Our target is a 4'-phosphopantetheinyl transferase domain-containing protein from Siphonobacter, possibly just one domain of it: MKELPRVWPLLNRAELRPKGEDFLLKIRNLSGSFPKTSNLKCPTAFDESIFLSKFKQNRMPLVWMRPFDGQGQVALWEITEELEELQHLFRGSPADIATFQEINHPQKQREFLASRILIQTLVESVGETYHGIRKDIYDKPFLHNTNSHFSLSHSLRFAAVIWHPVERVGIDIEPISEKLAVVSHKYLSETEQEHAQKNLRKLGIYWTGKEALYKLYGEKKLSFKGNILIEPFSEESLHITGWIRTETESKSYQLEVIAVEDCILTVVAE

Our starting binder is a nanobody, numbered sequentially rather than by an antibody scheme: EVQLVESGGGLVQAGGSLRLSCVASGIKYGLPSMAWYRQPPGNERDWVATIFGPIIKYADSVKGRFTVSRDNAKNTLYLQMNSLEPEDTATYYCWDNSSQIWGQGTLVTVSS

Computed backbone of the complex, before any changes:
């Protein structure tokens, strides 16, 4: 499945501040209400993307790791490092090194190195040794030499990973995008389309929720429209219910939704 | 339960150096994401530096003067502060991202 192109970023730094004020979350809420009208690129006093960009200069980059679902872990990293810095930090497996050497575009090289540094850091933080990544017959990635589970997602500026020693997991991070509205009929049921009403934040939650469930399931042949269903929710929902329904099973999942600047990060474990 | 204890603060003249320590206890594994913050008198806490796995980031105001390091065997995070200026006067706090726990702080006073 092809990922949608990234769109206009909206910064959310809620996880960067260790205390108190959800100032960045308040900024995100304001931006979520503003229509895209005649002032799209005007440098007005409240152009949210310009404001948030300047605000970011003297703030801790988004980087955190926290417990999830008992024994699991979720990590997020805002990729601010240049390629050369990432190369000096990189200690990947032989397979990681071989794959890196096949990547020609510098931005893709940055994203690859950041994702591998993040996975290795997470695995080591839970007391395991990182032996690299392999893929199964469905092209789903797995950690070498372990029965633990992981899922990885990245956008233009973020890498995110989820890990669990026992349960299958899924993760997805995507910018909120008008492109999700254009193709909504391809990934939403009729009922889901009525609930979303082309609300971009709801569409972001739908898309990332379905992607996370798809990654958790791991086999091809799931239809986002027909097999992966999300129960109605509000823009402020932090927990949503999704379903995987096939001819042989119907199972519900609890997903966690996290706002990350102009992105939605959604995570799930069985 | 994670607990963080800072030490090494004190009075120093401008241009001088100090090394702060943050000792962590009550941890199950390593502490992959930790940070230093500071609170100048009468002001909000400001971010100083972060360590996440192999990655170290600094606020612009301290780049080149401050260095973060970590000793995982001792569960200790360090902040080496060189070329101190009066504007560096603050209570310095250690913070752990995963547990969201702060230390008690250690006061640094830089005199003219």
């Amino acid at each position: 499945m092809k990922e949608l192109p990234r769109v206009w970023p909206l910064l959310n730094r809620a996880e960067l501040r260790p205390k108190g004020e959800d100032f960045l979350l308040k900024i995100r809420n304001l931006s979520g209400s503003f229509p895209k009208t005649s002032n799209l690129k005007c440098p007005t006093a409240f152009d949210e993307s310009i404001f948030l960009s300047k605000f970011k200069q003297n703030r801790m980059p988004l980087v955190w790791m926290r417990p999830f679902d008992g024994q699991g872990q979720v990590a997020l990293w805002e990729i601010t490092e240049e390629l050369e810095e990432l190369q000096h930090l990189f200690r990947g497996s032989p397979a990681d090194i071989a794959t890196f050497q096949e990547i020609n575009h510098p931005q893709k090289q940055r994203e690859f190195l950041a994702s591998r540094i993040l996975i290795q850091t997470l695995v080591e933080s839970v007391g395991e040794t990182y032996h690299g990544i392999r893929k199964d017959i469905y092209d789903k990635p797995f950690l070498h030499n372990t029965n633990s589970h992981f899922s990885l997602s990245h956008s233009l500026r973020f890498a995110a990973v989820i890990w669990h020693p026992v349960e299958r997991v899924g993760i997805d991070i995507e910018p909120i995008s008008e492109k999700l509205a254009v193709v909504s009929h391809k990934y939403l049921s009729e009922t889901e389309q009525e609930h979303a009403q082309k609300n971009l934040r709801k569409l972001g939650i739908y898309w990332t929720g379905k992607e996370a469930l798809y990654k958790l399931y791991g086999e091809k042949k799931l239809s986002f429209k027909g097999n992966i269903l999300i129960e109605p929710f509000s823009e402020e929902s932090l927990h949503i219910t999704g379903w995987i329904r096939t001819e042989t099973e119907s199972k519900s999942y609890q997903l966690e939704v996290i706002a990350v600047e102009d992105c939605i990060l959604t995570v799930v474990a069985e | 339960e994670v607990q963080l204890v800072e030490s090494g603060g004190g009075l120093v003249q401008a241009g001088g150096s100090l090394r702060l320590s943050c000792v962590a206890s009550g941890i199950k594994y390593g502490l992959p994401s930790m940070a230093w913050y500071r609170q100048p008198p009468g002001n909000e806490r400001d971010w100083v530096a972060t360590i996440f796995g192999p990655i170290i980031k600094y606020a612009d105001s301290v780049k080149g003067r401050f260095t973060v390091s970590r000793d995982n065997a001792k569960n200790t995070l360090y902040l080496q502060m060189n070329s101190l200026e009066p504007e560096d006067t603050a209570t310095y706090y250690c913070w752990d991202n995963s547990s969201q726990i702060w230390g008690q702080g250690t006061l640094v006073t830089v005199s003219s």

The site centers on the target's strand residues V63, W64, M65 and W77, flanked by helical I117, L118, T121, S125 and V126, and by loops carrying M60, P61, T80 and E81. Every structure and outcome here is a model prediction, and experiments might disagree.

We begin with P54D/N97S. The binder's P54, in CDR2, grazes the target's L89, I117 and T121, while N97, in CDR3, rests on W64. When these edits are introduced, the predicted complex is weaker. No reliable pose emerges. A charge beside hydrophobic residues may be costly, but we can't separate the edits, and the start remains our working design.

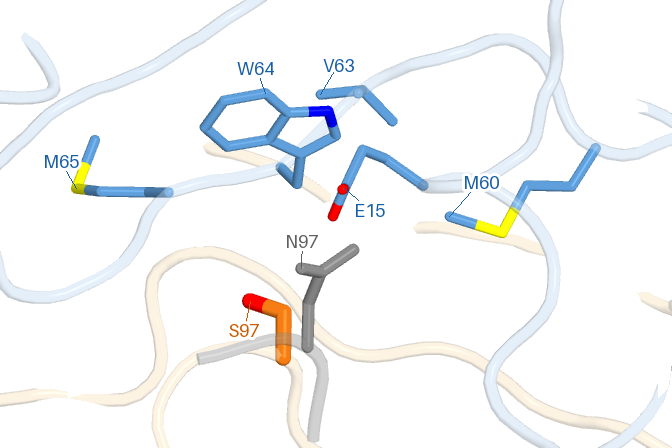
N97S, laid onto the earlier pose near target V63, W64 and M65, with the old side chain gray, the new one orange and target residues blue. In every panel, a dashed line is a polar contact in that particular model; the text follows the consensus of the predictions, so the two can differ.

Next is S98G, at a CDR3 serine that hydrogen-bonds to the backbone of target M65. Basically, the edit leaves predicted binding about where it was. Glycine only brushes M65, R66 and P67, while binder G30 gains a backbone hydrogen bond with target S125. The serine's bond seems dispensable, or compensated, and we stay with the start.

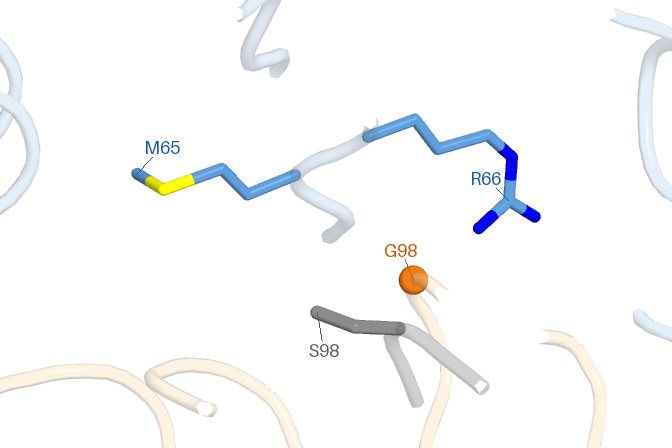
S98G beside target M65 and R66.

Now K57Y, in CDR2. The lysine lies against target P61 and E81, hydrogen-bonds to T80 and forms a salt bridge with E81. This variant is predicted to enhance affinity. Tyrosine keeps the packing and hydrogen-bonds to W77 and E81, although binder W47 loses target R59 and P61, and F52 loses T121. A ring with a polar tip apparently suits this partly hydrophobic spot better than a flexible cation. K57Y enters the working design.

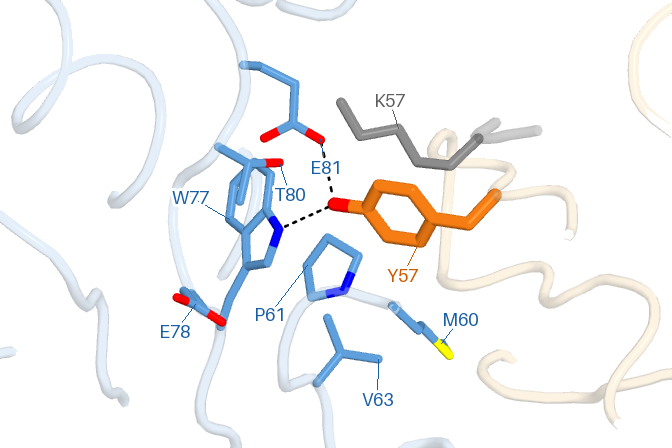
K57Y among target P61, W77, T80 and E81.

Consider F52G/G53R, also in CDR2. F52 sits against target M65 and L118, and G53 just reaches T121. With this pair, the modelled binder holds the target far less firmly. There is no dependable pose to inspect. Removing the ring probably empties a hydrophobic contact, and arginine may crowd the helix; either could be responsible. We keep neither.

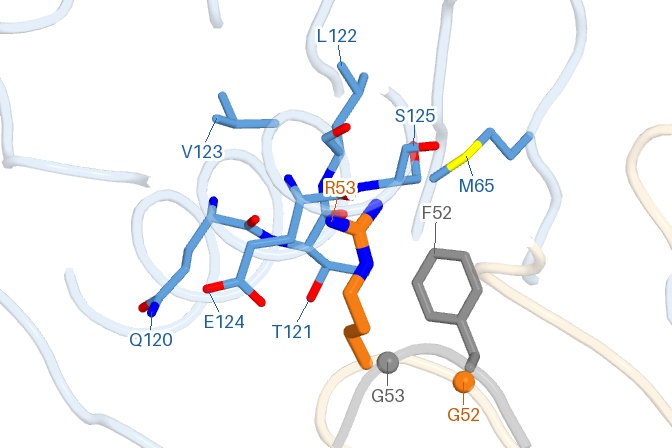
F52G/G53R, laid onto the earlier pose near target M65, T121 and S125.

Q100E changes a CDR3 glutamine that only skims target E15. If you make this edit, predicted binding goes up. The glutamate has no stable target contact, but binder N97 gains a hydrogen bond to the M65 backbone. The benefit may be indirect, through how the loop sits. We carry Q100E forward.

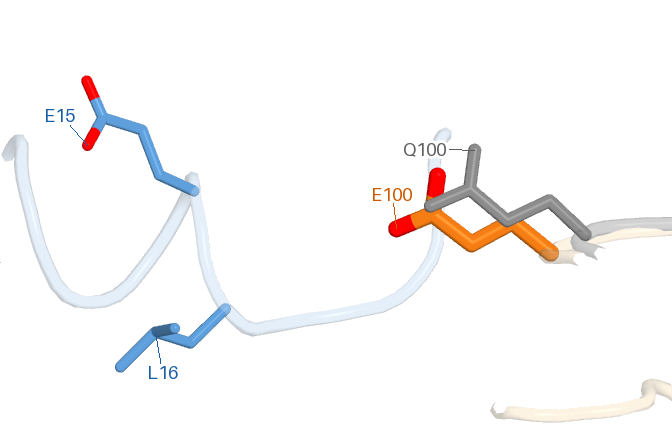
Q100E near target E15 and L16.

Over in CDR1, Y29I replaces a tyrosine leaning on target V126. With isoleucine there, the computed complex is weaker. The new residue makes no lasting contact and the binder shifts, separating its Y37, F52 and P54 from target P18, W77 and I117, respectively. Perhaps a short, branched side chain can't reach as a ring does. Tyrosine stays.

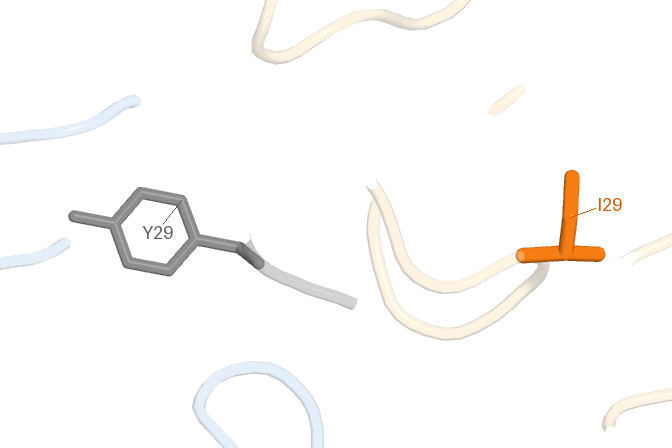
Y29I, with the old binder laid onto the new pose and no target residue close enough to draw.

The next candidate is I55Y/Y57I/S98P. Binder I55 touches target W77, Y57 has its packing and hydrogen bonds around P61, W77 and E81, and S98 now just grazes M65, R66 and P67. Together, these edits push predicted binding sharply downward. No convincing pose is found. Isoleucine can't supply the tyrosine's hydrogen bonds, but extra bulk at 55 or a rigid proline could also matter. The working design stands.

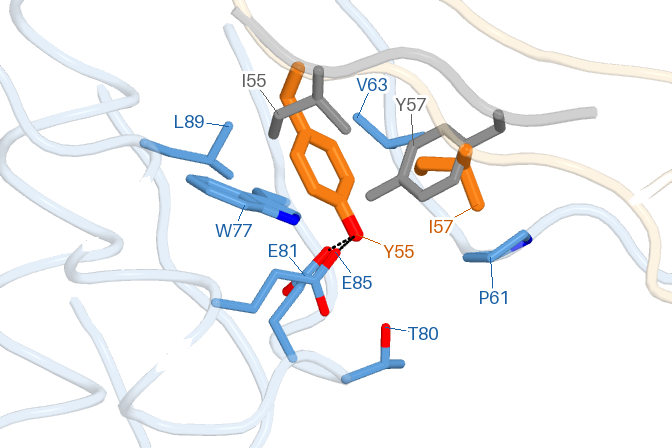
Y57I and I55Y near target P61, V63, W77 and E81.

Y57R alone replaces that same tyrosine, with its bonds to target W77 and E81. The variant is predicted to lower affinity. Arginine touches P61, hydrogen-bonds to T80 and pairs with E81, much as lysine did. The pose moves: binder W47 regains R59 and P61, but F52 leaves W77, and Y37 and W102 leave P18. Again, a salt bridge seems a poor trade for tyrosine, which we retain.

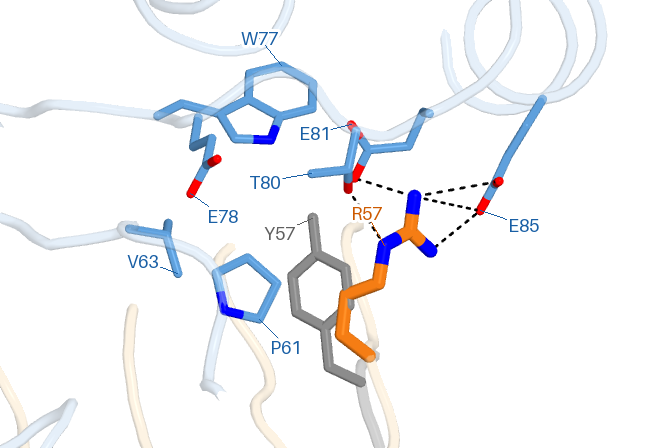
Y57R among target P61, W77, T80 and E81.

Then comes N97E. The asparagine rests on target W64 and hydrogen-bonds to the backbone of V63 and M65. With glutamate, the binder is expected to grip less firmly. It keeps W64 and gains a salt bridge with R66, but the backbone bonds disappear and the pose shifts. The side chain is probably too long to meet the strand's edge, so we set it aside.

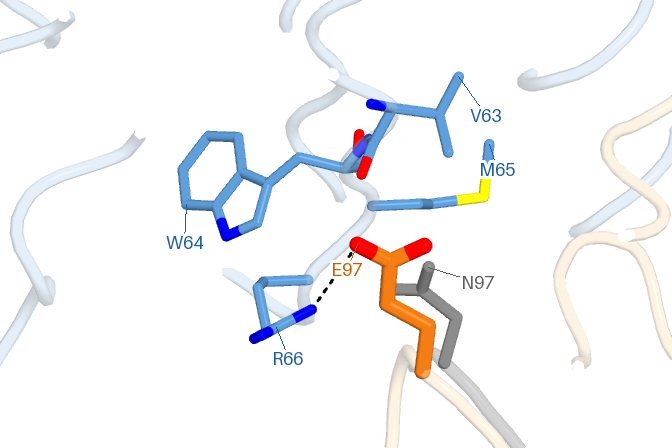
N97E beside target V63, W64, M65 and R66.

Take Y29K/F52I/S98T. Binder Y29 contacts target V126, F52 nestles among V63, M65, W77, L118 and T121, and S98 lightly touches the stretch from M65 to P67. Make these edits, and predicted binding falls steeply. Lysine still reaches V126 and threonine makes only glancing contact, but isoleucine touches just V63 and W64. The binder moves and loses P18. The missing phenylalanine is my main suspect, though it isn't isolated. Nothing carries forward.

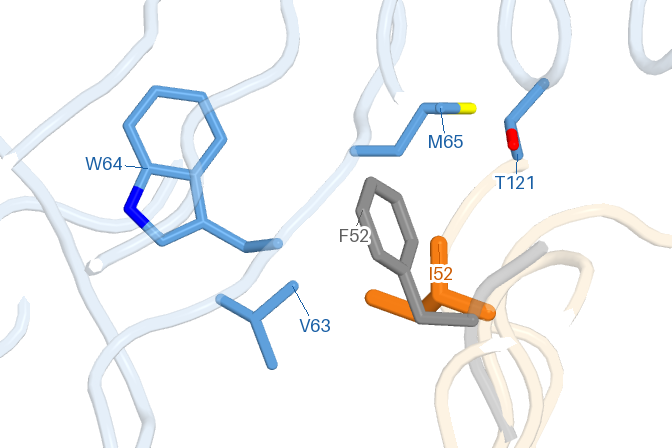
F52I near target V63, W64, M65 and T121, with the old binder laid onto the new pose.

Y57H/S98D changes the tyrosine bonded to target W77 and E81, and the serine skimming M65, R66 and P67. When both are introduced, the modelled complex is much weaker. The pose is too uncertain to read. Histidine may fall short of tyrosine's partners, or aspartate may be uncomfortable beside methionine and proline. We discard both edits.

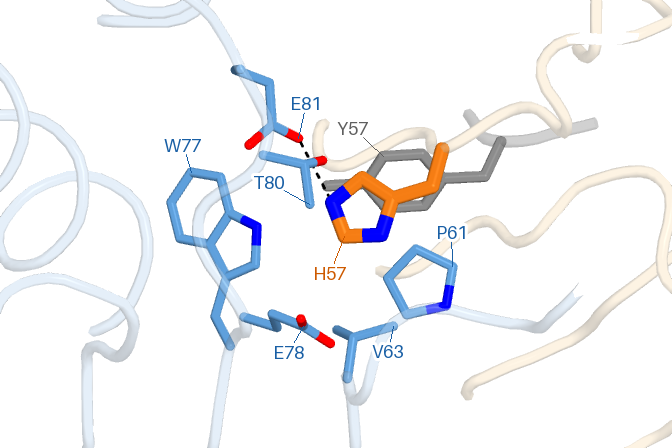
Y57H near target P61, W77 and E81.

Back in CDR1, we have Y29H/P32G. Y29 lies on target V126, and P32 on M65 and S125. Basically, this pair pushes predicted binding upward. Histidine brushes G70, Q71, Q73 and V126, and glycine scarcely meets M65. The binder resettles, with S33 hydrogen-bonding to the target's V63 backbone and I55 reaching V63 and I117. Notice that the contacts lost with Y29I go here too, so their loss alone can't explain that result. A more flexible loop may permit the new fit, though neither edit earns individual credit. Both join the working design.

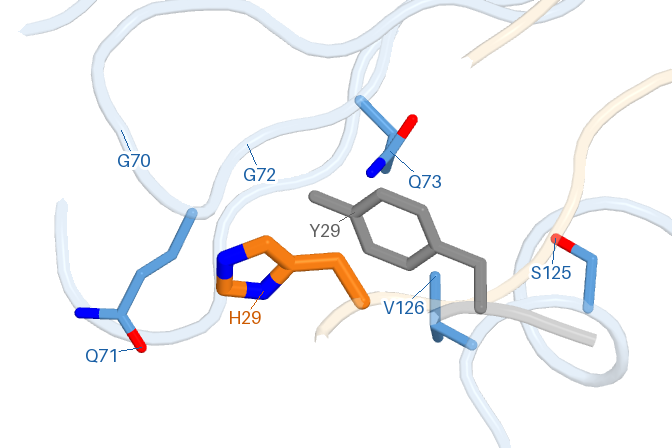
Y29H near target G70, Q71, Q73 and V126.

Now G30E/S98I. The binder's G30 grazes target S125, and S98 grazes M65, R66, P67 and Q73. This variant is predicted to lower affinity greatly. Glutamate sits loosely by E124 and S125, and isoleucine settles on M65. In the shifted pose, binder F52 trades T121 for W77, P54 and Y57 gain packing, and S33 and I55 lose V63. Repulsion from E124 or lost glycine flexibility might contribute, as might isoleucine's bulk. We keep the working design.

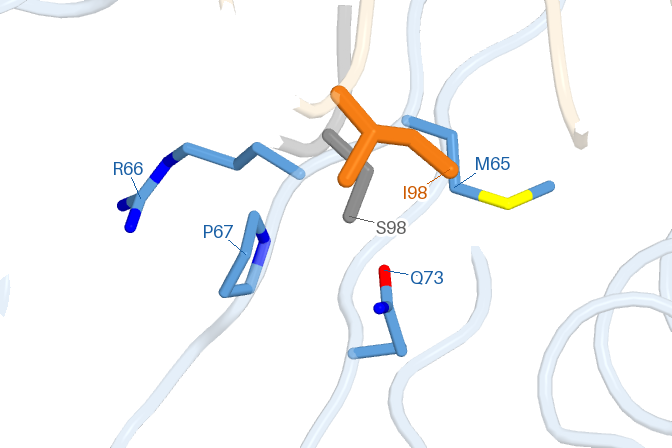
S98I beside target M65, R66, P67 and Q73.

Here is I56K/N97D/S98V. Binder I56 has no consistent target contact, N97 rests on W64 and bonds to the M65 backbone, and S98 has the same light contacts as before. With these edits, the modelled binder holds the target more firmly. Lysine remains uninvolved. Aspartate keeps asparagine's contacts and adds packing on M65, while valine lies against M65 and P67. The pose adjusts, bringing binder P54 onto I117 and Y57 onto M60. Plausibly, aspartate preserves the reach that glutamate overshot and valine fills a small hydrophobic space, but the credit is shared. All three carry forward.

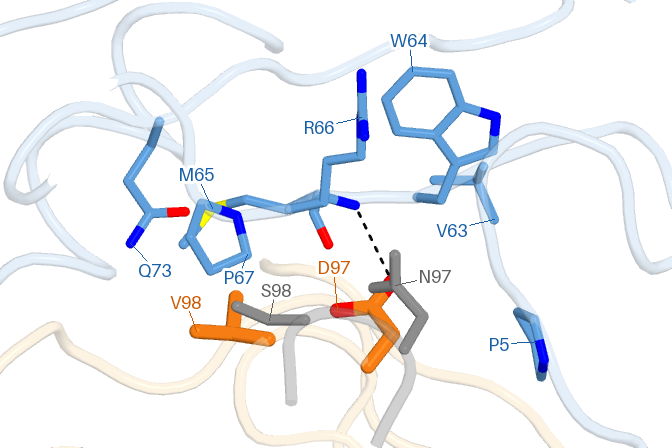
N97D/S98V near target V63, W64, M65 and P67.

That gives our best design, Y29H/P32G/I56K/K57Y/N97D/S98V/Q100E, with a confidently modelled interface and much stronger predicted binding than the start: EVQLVESGGGLVQAGGSLRLSCVASGIKHGLGSMAWYRQPPGNERDWVATIFGPIKYYADSVKGRFTVSRDNAKNTLYLQMNSLEPEDTATYYCWDDVSEIWGQGTLVTVSS

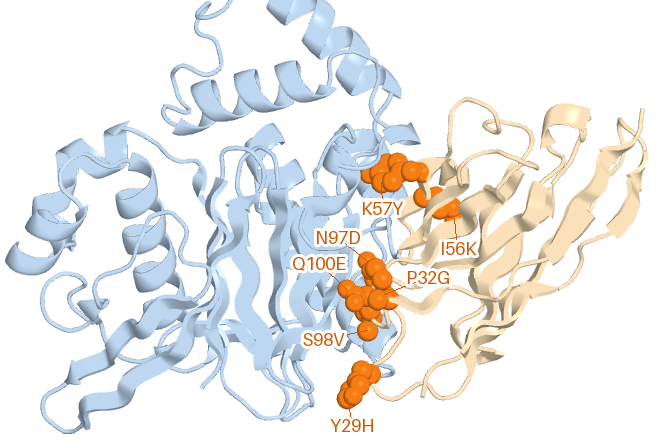
The final complex, with the target pale blue, the binder pale orange and side chains that differ from the start as orange spheres.

So what does this target want? The predictions favor a hydrophobic CDR2 core, with F52 against target V63, M65, A75, L118 and T121, and P54 and I55 covering I117 and nearby L89 and W77. At binder position 57, they favor tyrosine, which both packs and hydrogen-bonds to W77 and E81.

Along the target's strand, they favor backbone hydrogen bonds from binder S33 and a short asparagine or aspartate at 97, with valine at 98 beside M65 and P67. Glutamate at 100 seems to help indirectly. In CDR1, they favor histidine at 29 paired with glycine at 32. The support for valine, aspartate and that CDR1 pair comes only from combined edits.

They disfavor isoleucine at 29, lysine or arginine at 57, glutamate at 97 and, less certainly, shrinking F52. At both 57 and 97, a salt bridge is predicted to be worth less than a side chain that fits and makes its hydrogen bonds.